# Nanobody variants against an ESX-1 secretion-associated protein

The target is an ESX-1 secretion-associated protein from Mycobacteriaceae.

Target sequence: MFVALYSGHPGDQAEKGVSMSVTHLGGFATACQEAVRAVLHAITAQGDERRGHLSDAKAAVDMALRDAHSGEEWYLAQHLRQGIKDVETRLRDAS

Starting nanobody, numbered sequentially along the chain: QVQLVESGGGLVQPGGSLRLSCVASGFSVSGSTGTAVGWFRQAPGKEREGLSLIDTDPSGETSYSDSVKGRFTISRDNAKNTVYLQMNSLKPEDTAVYYCVAILFSGGNLRMYWGQGTQVTVSS

This is the structural model for those sequences.
Amino acid sequence: MFVALYSGHPGDQAEKGVSMSVTHLGGFATACQEAVRAVLHAITAQGDERRGHLSDAKAAVDMALRDAHSGEEWYLAQHLRQGIKDVETRLRDAS
Amino acid sequence: QVQLVESGGGLVQPGGSLRLSCVASGFSVSGSTGTAVGWFRQAPGKEREGLSLIDTDPSGETSYSDSVKGRFTISRDNAKNTVYLQMNSLKPEDTAVYYCVAILFSGGNLRMYWGQGTQVTVSS
């Protein structure tokens, strides 16, 4: 899903706003992908390693927020941040 | 919408084997980048433990916790939209409820979905 939201096909420049978002997606998209990857690593880790991966995920979202150049990107990064917190809670709580 | 249904649990002797199945609906186990399906377990009085994940992209990359690496194998059958956990060399410490779990990015949200759980008991 991240690739679909942030992939910029060279021919997909229907509007100026979309074109600018595509041009800037490198840093933002990379940071979001790093955050998700770090969450997935936390799933099979325990103790300090898990904490480290969750910390890395939160740091990557902070970088995504810094690299966000549109309200849409900012909104996506905030949702990702909340998603990471929800996963962290679920990893801690009994199902 | 998203639904995960586990099966294959039961009673087994130490050293034995079991294969758990997880049938997914509401998403494809091979259709998304940056998401995964896998297995957790929880024994009474203990914290939940993540065991294994398989990525939902075409590569199907797998990962394992150190506690099960070498004994458990995760796999998927894309045609049946099903994920498996092959558990070998079972020990009494593996006794737990096993949950299928999906970590999905949908509609801008990263969410974790859980199945109902299936009991595995390893006892002589």

Every effect described here is judged from a modelled interface, so structures and outcomes alike are computed rather than measured.

## 1. Gly34→Met and Met112→Asp

Combining Gly34→Met in CDR1 with Met112→Asp in CDR3 gives a far poorer predicted binder than the parent, here the starting nanobody. Gly34 only grazes target Val36 and Leu40, while Met112 rests against target Val87 and Arg90. The variant cannot be placed reliably. Crowding at 34 or a charge beside the valine could be responsible.

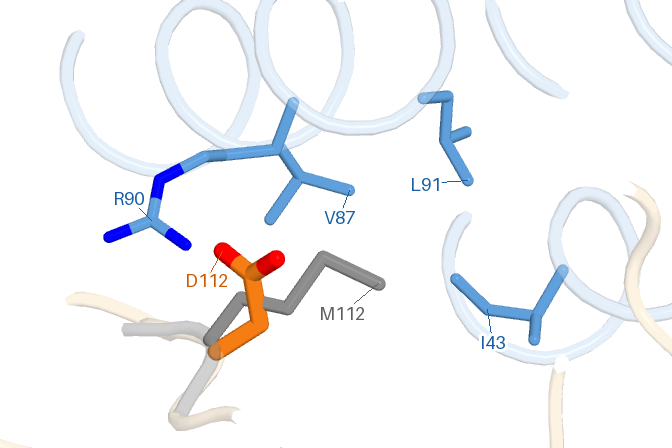
Met112→Asp overlaid on the parent's pose near target Ile43, Val87, Arg90 and Leu91, with the old side chain gray, the new one orange and target residues blue. These views use one predicted model apiece and draw its polar contacts as dashes; the text follows the consensus of the predictions, so the two can differ.

## 2. Gly108→Phe and Met112→Gln

With Gly108→Phe and Met112→Gln, both in CDR3, the nanobody is a much poorer predicted binder. Gly108 lightly touches target Leu76, His79 and Leu80, where a ring may not fit, and glutamine offers target Val87 a more polar partner than methionine. The new binding position is uncertain, and the two effects cannot be separated.

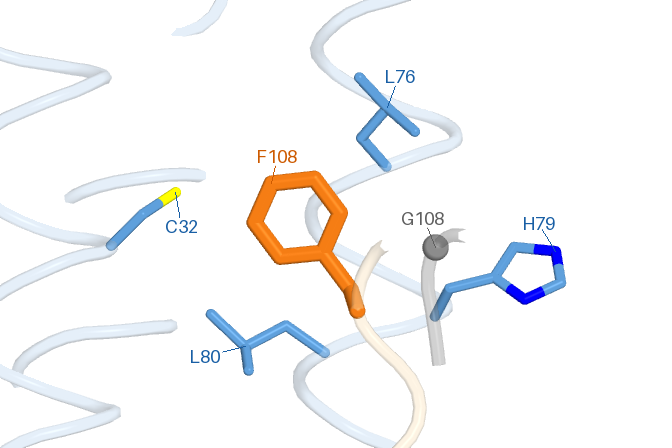
Gly108→Phe with target Cys32, Leu76, His79 and Leu80.

## 3. Leu110→Ile

Leu110→Ile alone makes a far poorer predicted binder. This CDR3 leucine sits against Val39, Leu80 and Gly83 on the target's helices, while the isoleucine variant finds no dependable placement. Both side chains are hydrophobic and equal in size, so shape probably matters: isoleucine branches closer to the backbone.

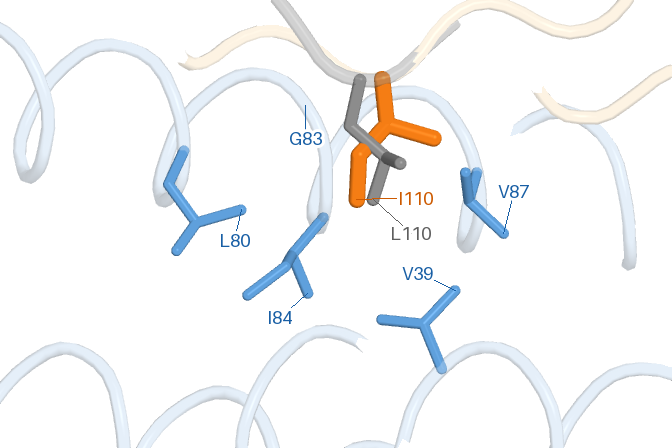
Leu110→Ile among target Val39, Leu80, Gly83, Ile84 and Val87.

## 4. Ile103→Tyr and Leu110→Phe

The CDR3 pair Ile103→Tyr and Leu110→Phe yields a much poorer predicted binder. In the parent, Ile103 leans on target Leu40, next to the patch that Leu110 covers. Rigid aromatic rings may be too bulky for these sites, though there is no trustworthy model of the new contacts.

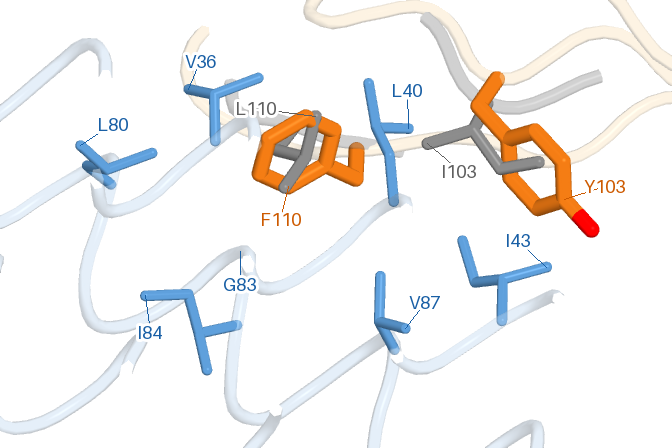
Ile103→Tyr and Leu110→Phe with target Val36, Leu40, Ile43, Leu80 and Val87.

## 5. Asp55→Gly

Asp55→Gly in CDR2 leaves predicted binding about the same, and the parent is kept. The aspartate skims target Leu40, and the glycine skims target Phe2. Removing both side chain and charge costs little, which suggests that this position is peripheral.

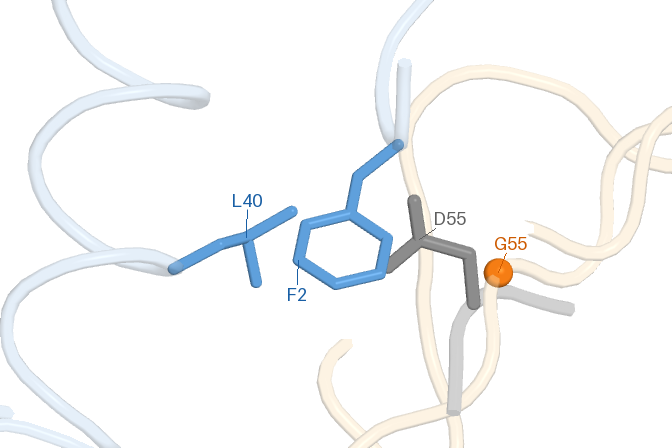
Asp55→Gly near target Phe2 and Leu40.

## 6. Asn109→Leu

Asn109→Leu in CDR3 produces a poorer predicted binder. Asparagine lies against target His79, whereas the leucine variant has no well-defined position on the target. Leucine is similar in size but its side chain cannot hydrogen-bond, so a small polar group may suit the histidine better.

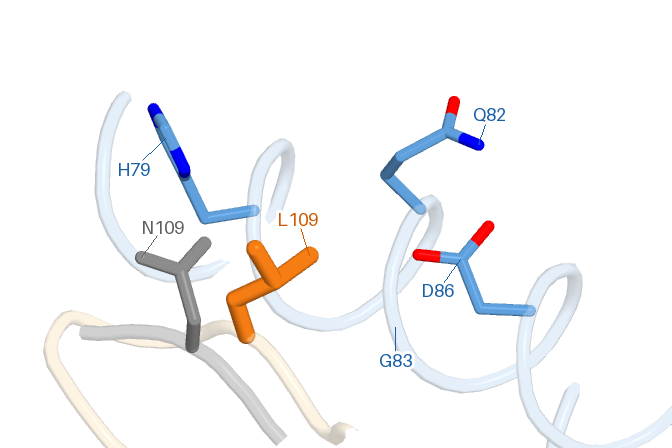
Asn109→Leu beside target His79, Gln82, Gly83 and Asp86.

## 7. Gly34→Leu and Gly108→Glu

The design carrying Gly34→Leu and Gly108→Glu is a poorer predicted binder. The parent's glycines just reach the target helices, 34 near Val36 and Leu40, and 108 near Leu76, His79 and Leu80. The new arrangement is unresolved. As in designs 1 and 2, added side chains might take up scarce room or restrict the loops.

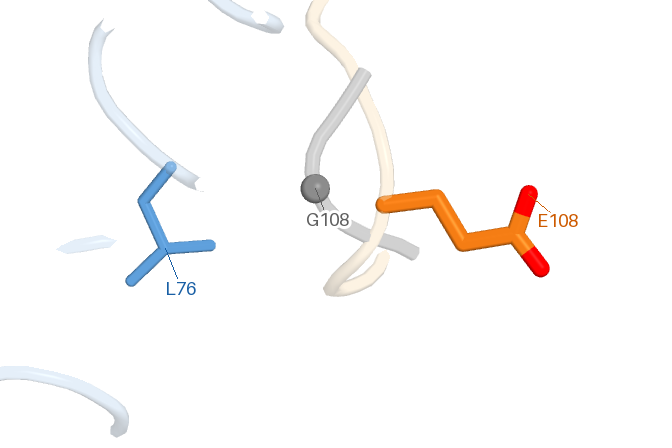
Gly108→Glu overlaid on the parent's pose, with target Leu76.

## 8. Ile103→Leu and Asn109→Leu

Together, Ile103→Leu and Asn109→Leu make a poorer predicted binder. Leu103 keeps the contact with target Leu40, but Leu109 only brushes target His79, which asparagine meets more fully. Asn109→Leu is unfavorable by itself in design 6, so it could account for this result without any harm from Leu103.

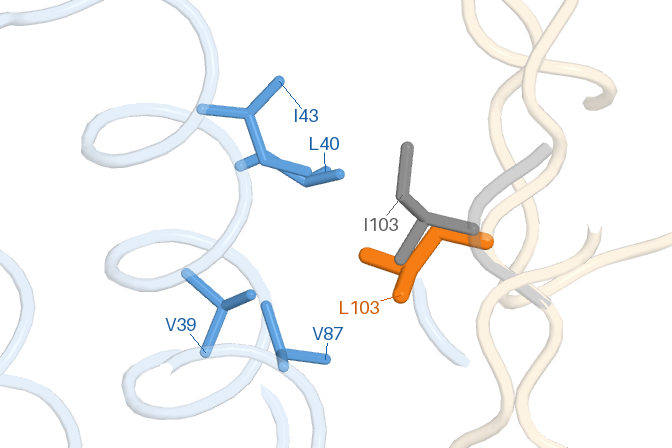
Ile103→Leu with target Val39, Leu40, Ile43 and Val87.

## 9. Thr33→Met and Phe105→Ser

Thr33→Met in CDR1 plus Phe105→Ser in CDR3 results in a poorer predicted binder. Both original residues face the target's N-terminus: Thr33 grazes Met1, Phe2 and Val3, and Phe105 presses against Met1 and Phe2. The variant's placement is unreliable. Losing the large nonpolar ring is a plausible cause, but it is not tested alone.

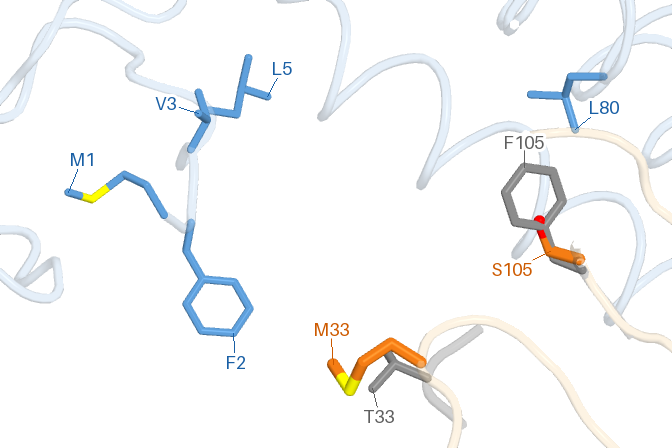
Thr33→Met and Phe105→Ser with target Met1, Phe2, Val3, Leu5 and Leu80.

## 10. Asp55→Ile and Leu110→Ser

Pairing Asp55→Ile with Leu110→Ser gives a poorer predicted binder. Asp55 has only a glancing contact with target Leu40, whereas Leu110 fills a hydrophobic site that a small, polar serine would probably leave partly empty. That makes 110 the likelier culprit, although no dependable complex emerges to confirm it.

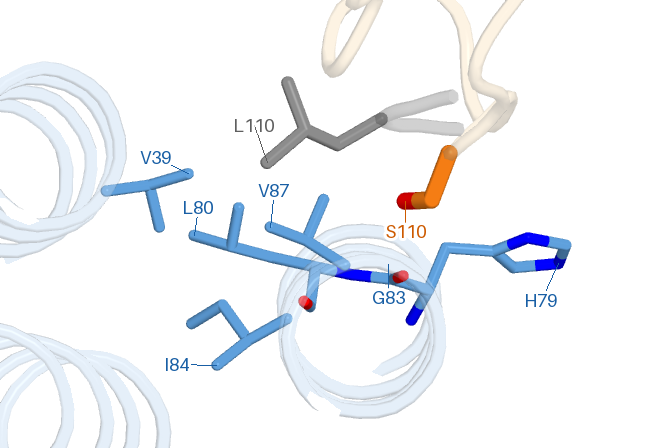
Leu110→Ser among target Val39, His79, Leu80, Gly83, Ile84 and Val87.

## 11. Thr33→Leu and Thr35→Ser

With Thr33→Leu and Thr35→Ser in CDR1, the design is neither a better nor a poorer predicted binder. Leu33 settles against target Met1, replacing threonine's faint N-terminal contacts, and position 35 has no consistent partner either way. The chain end may be too mobile to reward closer packing. The parent stays.

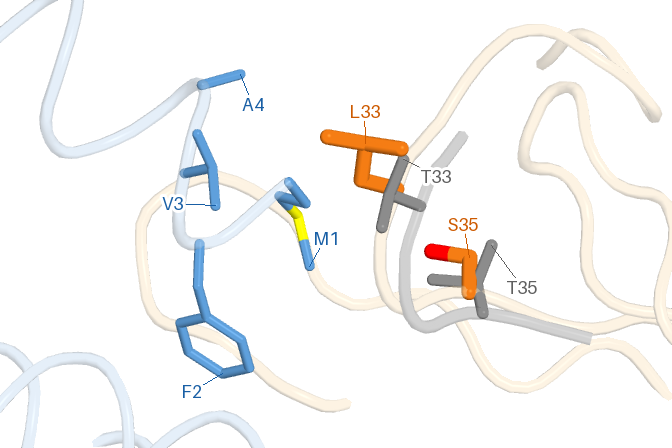
Thr33→Leu and Thr35→Ser with target Met1, Phe2, Val3 and Ala4.

## 12. Thr33→Met and Met112→Asp

Thr33→Met with Met112→Asp is a poorer predicted binder. Thr33 hardly engages the target, but Met112 covers target Val87 and Arg90. Aspartate could in principle pair with the arginine, yet it gives up methionine's nonpolar reach. The variant is too uncertainly placed to show any such salt bridge.

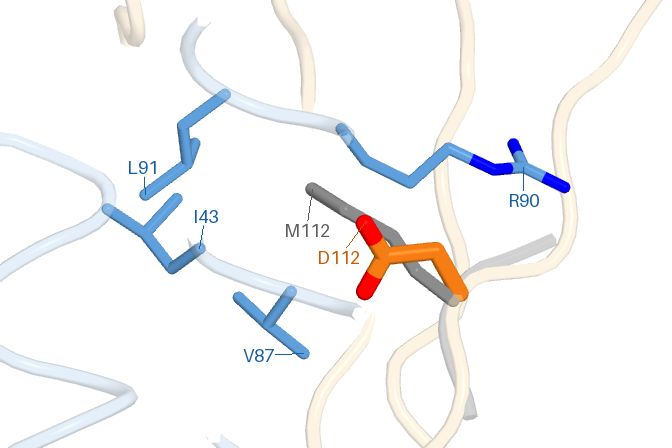
Met112→Asp overlaid on the parent's pose, with target Ile43, Val87, Arg90 and Leu91.

## 13. Asn109→Arg and Met112→Tyr

Introducing Asn109→Arg and Met112→Tyr makes the nanobody a poorer predicted binder. A long cation replaces the amide beside target His79, and a stiff ring replaces the flexible chain against target Val87 and Arg90. Either could disturb CDR3, but the new contacts cannot be established.

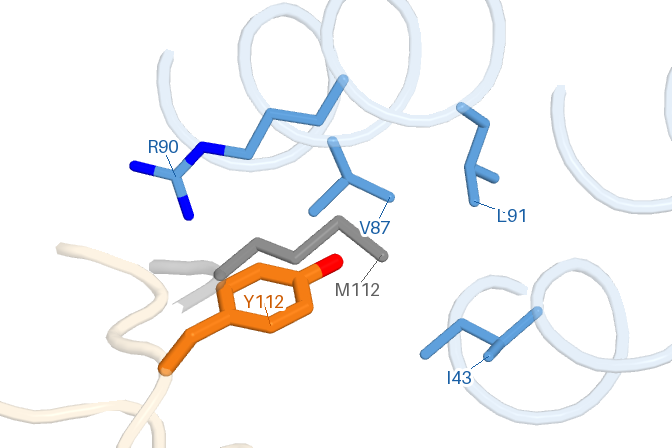
Met112→Tyr with target Ile43, Val87, Arg90 and Leu91.

## 14. Thr35→Ser and Gly107→Arg

Thr35→Ser in CDR1 and Gly107→Arg in CDR3 give a better predicted binder, which becomes the parent. Neither original residue contacts the target consistently, nor does Ser35, and Arg107 just brushes target Leu76. Elsewhere, the backbone of binder Met112 gains a hydrogen bond to target Arg90.

Binder Phe105 also now lies against target Val36 and Leu80 instead of the N-terminus. The mutated residues' own contacts explain little, so the benefit may come from reseating the loops. Neither mutation can be credited alone.

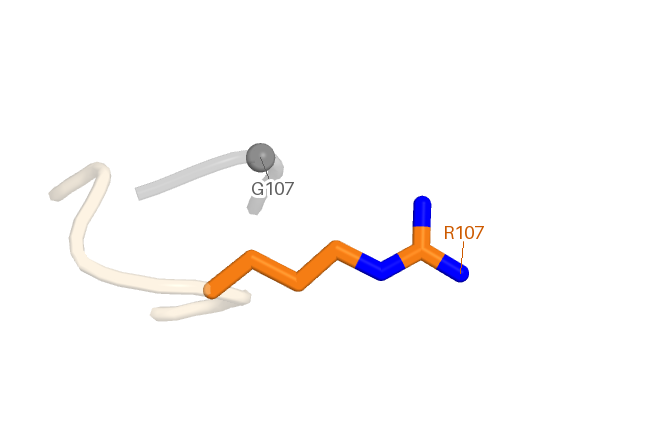
Gly107→Arg with the earlier binder laid onto the variant's pose, and no target residue close enough to draw.

## 15. Phe105→Tyr

Phe105→Tyr makes a far better predicted binder and is carried forward with Ser35 and Arg107. Both rings rest on target Val36 and Leu80, while binder Glu49 loses its contact with target Gln46. Tyrosine preserves the aromatic packing, and its hydroxyl may suit a partly exposed edge. No new hydrogen bond appears for it, however, so the contacts leave the size of the gain unexplained.

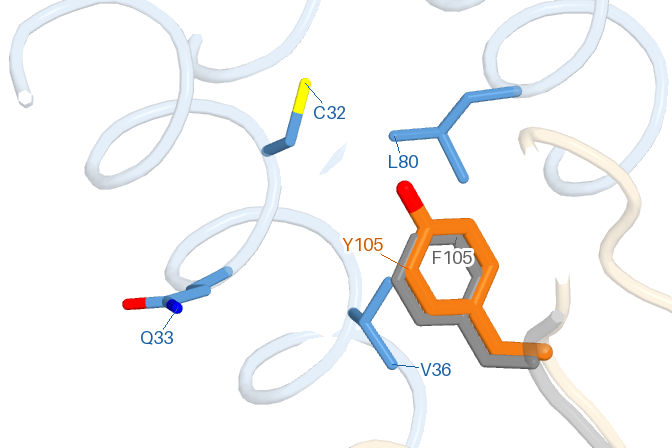
Phe105→Tyr with target Cys32, Gln33, Val36 and Leu80.

## 16. Ala36→Val

Against the new parent, Ala36→Val in CDR1 is a far poorer predicted binder. Both side chains meet target Leu40. The variant even adds contacts: binder Arg48 hydrogen-bonds to the backbone of target Arg90, and binder Glu49 and Leu53 reach target Gln46 and Thr44, respectively. These do not explain the loss, though valine's extra bulk may nudge the nanobody into a less favorable position.

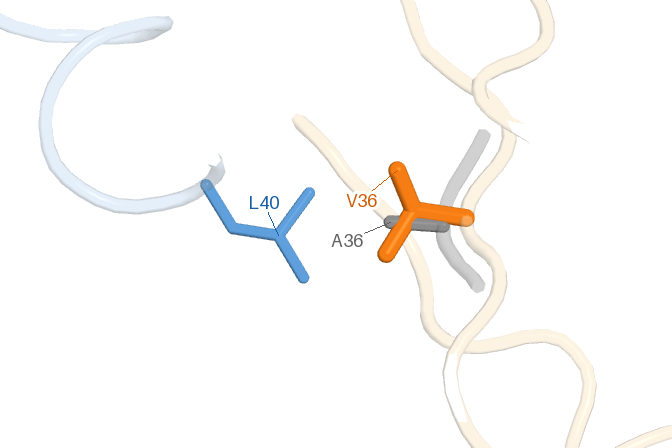
Binder Ala36→Val beside target Leu40.

## 17. Met112→Tyr

On its own, Met112→Tyr yields a much poorer predicted binder. The parent's methionine lies against target Val87, and the tyrosine variant cannot be positioned with confidence. Taken with the aspartate and glutamine designs, this suggests that the site prefers a side chain that is both flexible and nonpolar.

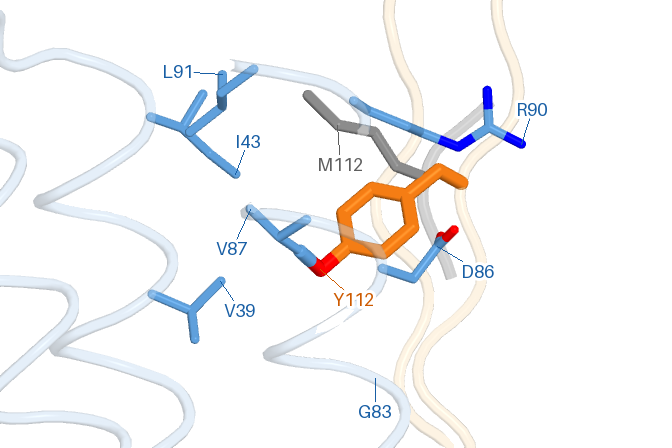
Met112→Tyr among target Val39, Ile43, Asp86, Val87, Arg90 and Leu91.

## 18. Leu53→Val and Tyr105→Ile

Leu53→Val in CDR2 combined with Tyr105→Ile produces a far poorer predicted binder. Position 53 keeps target Ile43 but loses Leu40, and position 105 keeps target Val36 but loses Leu80. Binder Leu110 also parts from target Ile84.

New contacts from binder Arg48 and Met112 to target Arg90, and from binder Glu49 to target Gln46, do not compensate. Each shorter side chain seems unable to span two partners, though their shares of the loss are unknown.

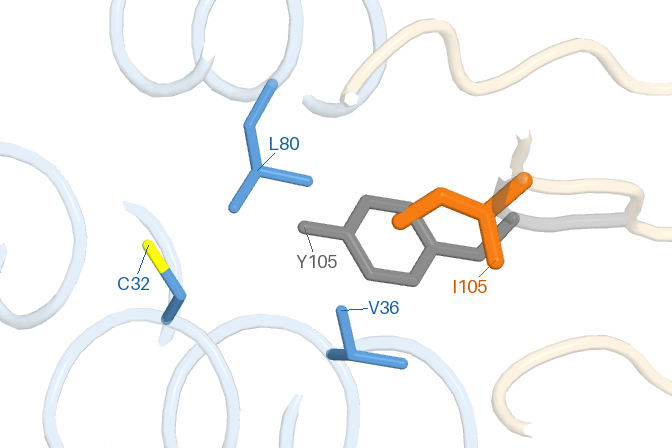
Tyr105→Ile with target Cys32, Val36 and Leu80.

## The best design and what the target wants

Design 15 ranks highest, carrying Thr35→Ser, Phe105→Tyr and Gly107→Arg. It is a far better predicted binder than the start, although its interface is modelled with only moderate confidence.

Its sequence: QVQLVESGGGLVQPGGSLRLSCVASGFSVSGSTGSAVGWFRQAPGKEREGLSLIDTDPSGETSYSDSVKGRFTISRDNAKNTVYLQMNSLKPEDTAVYYCVAILYSRGNLRMYWGQGTQVTVSS

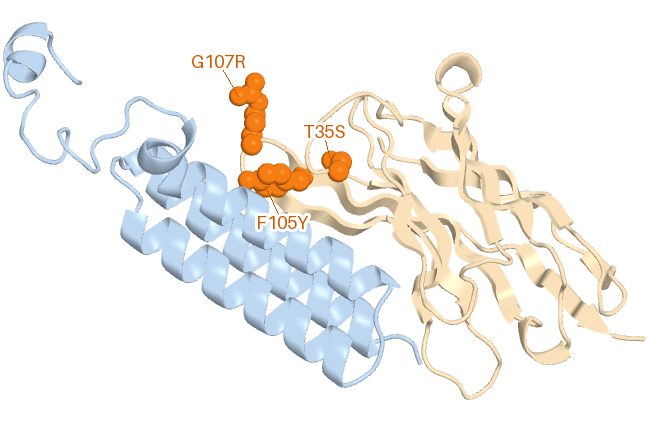
The whole final complex, with the target pale blue, the binder pale orange and side chains that differ from the start as orange spheres.

The predictions favor closely fitted nonpolar side chains across the target's helices, led by CDR3. Binder Leu110 covers target Val39, Leu80, Gly83, Ile84 and Val87, and even isoleucine is a poor substitute. Position 105 does best with tyrosine spanning target Val36 and Leu80, and position 112 with methionine against target Val87. Around target Leu40, the favored arrangement is a small alanine at binder position 36 alongside the aliphatic Leu53 and Ile103, both of which also reach target Ile43.

Polar and framework contacts complete the model. Binder Asn109 hydrogen-bonds to target His79, and binder Gly108 forms a backbone-to-backbone hydrogen bond with target Leu80. In the untested framework, Phe40 meets target Ile43 and Leu91, Ser65 meets target Thr44, Trp114 meets target Arg90, and Gln42 hydrogen-bonds to the backbone of target Ala94.

Ser35 and Arg107 are favored as a pair, while binder positions 33 and 55 tolerate some change without gain. The predictions argue against reshaping Leu110, enlarging Ala36, or putting leucine at 109 or tyrosine at 112. On the weaker evidence of paired mutations, they also discourage polar residues at 112, shorter side chains at 53 and 105, and large replacements for Gly34 and Gly108.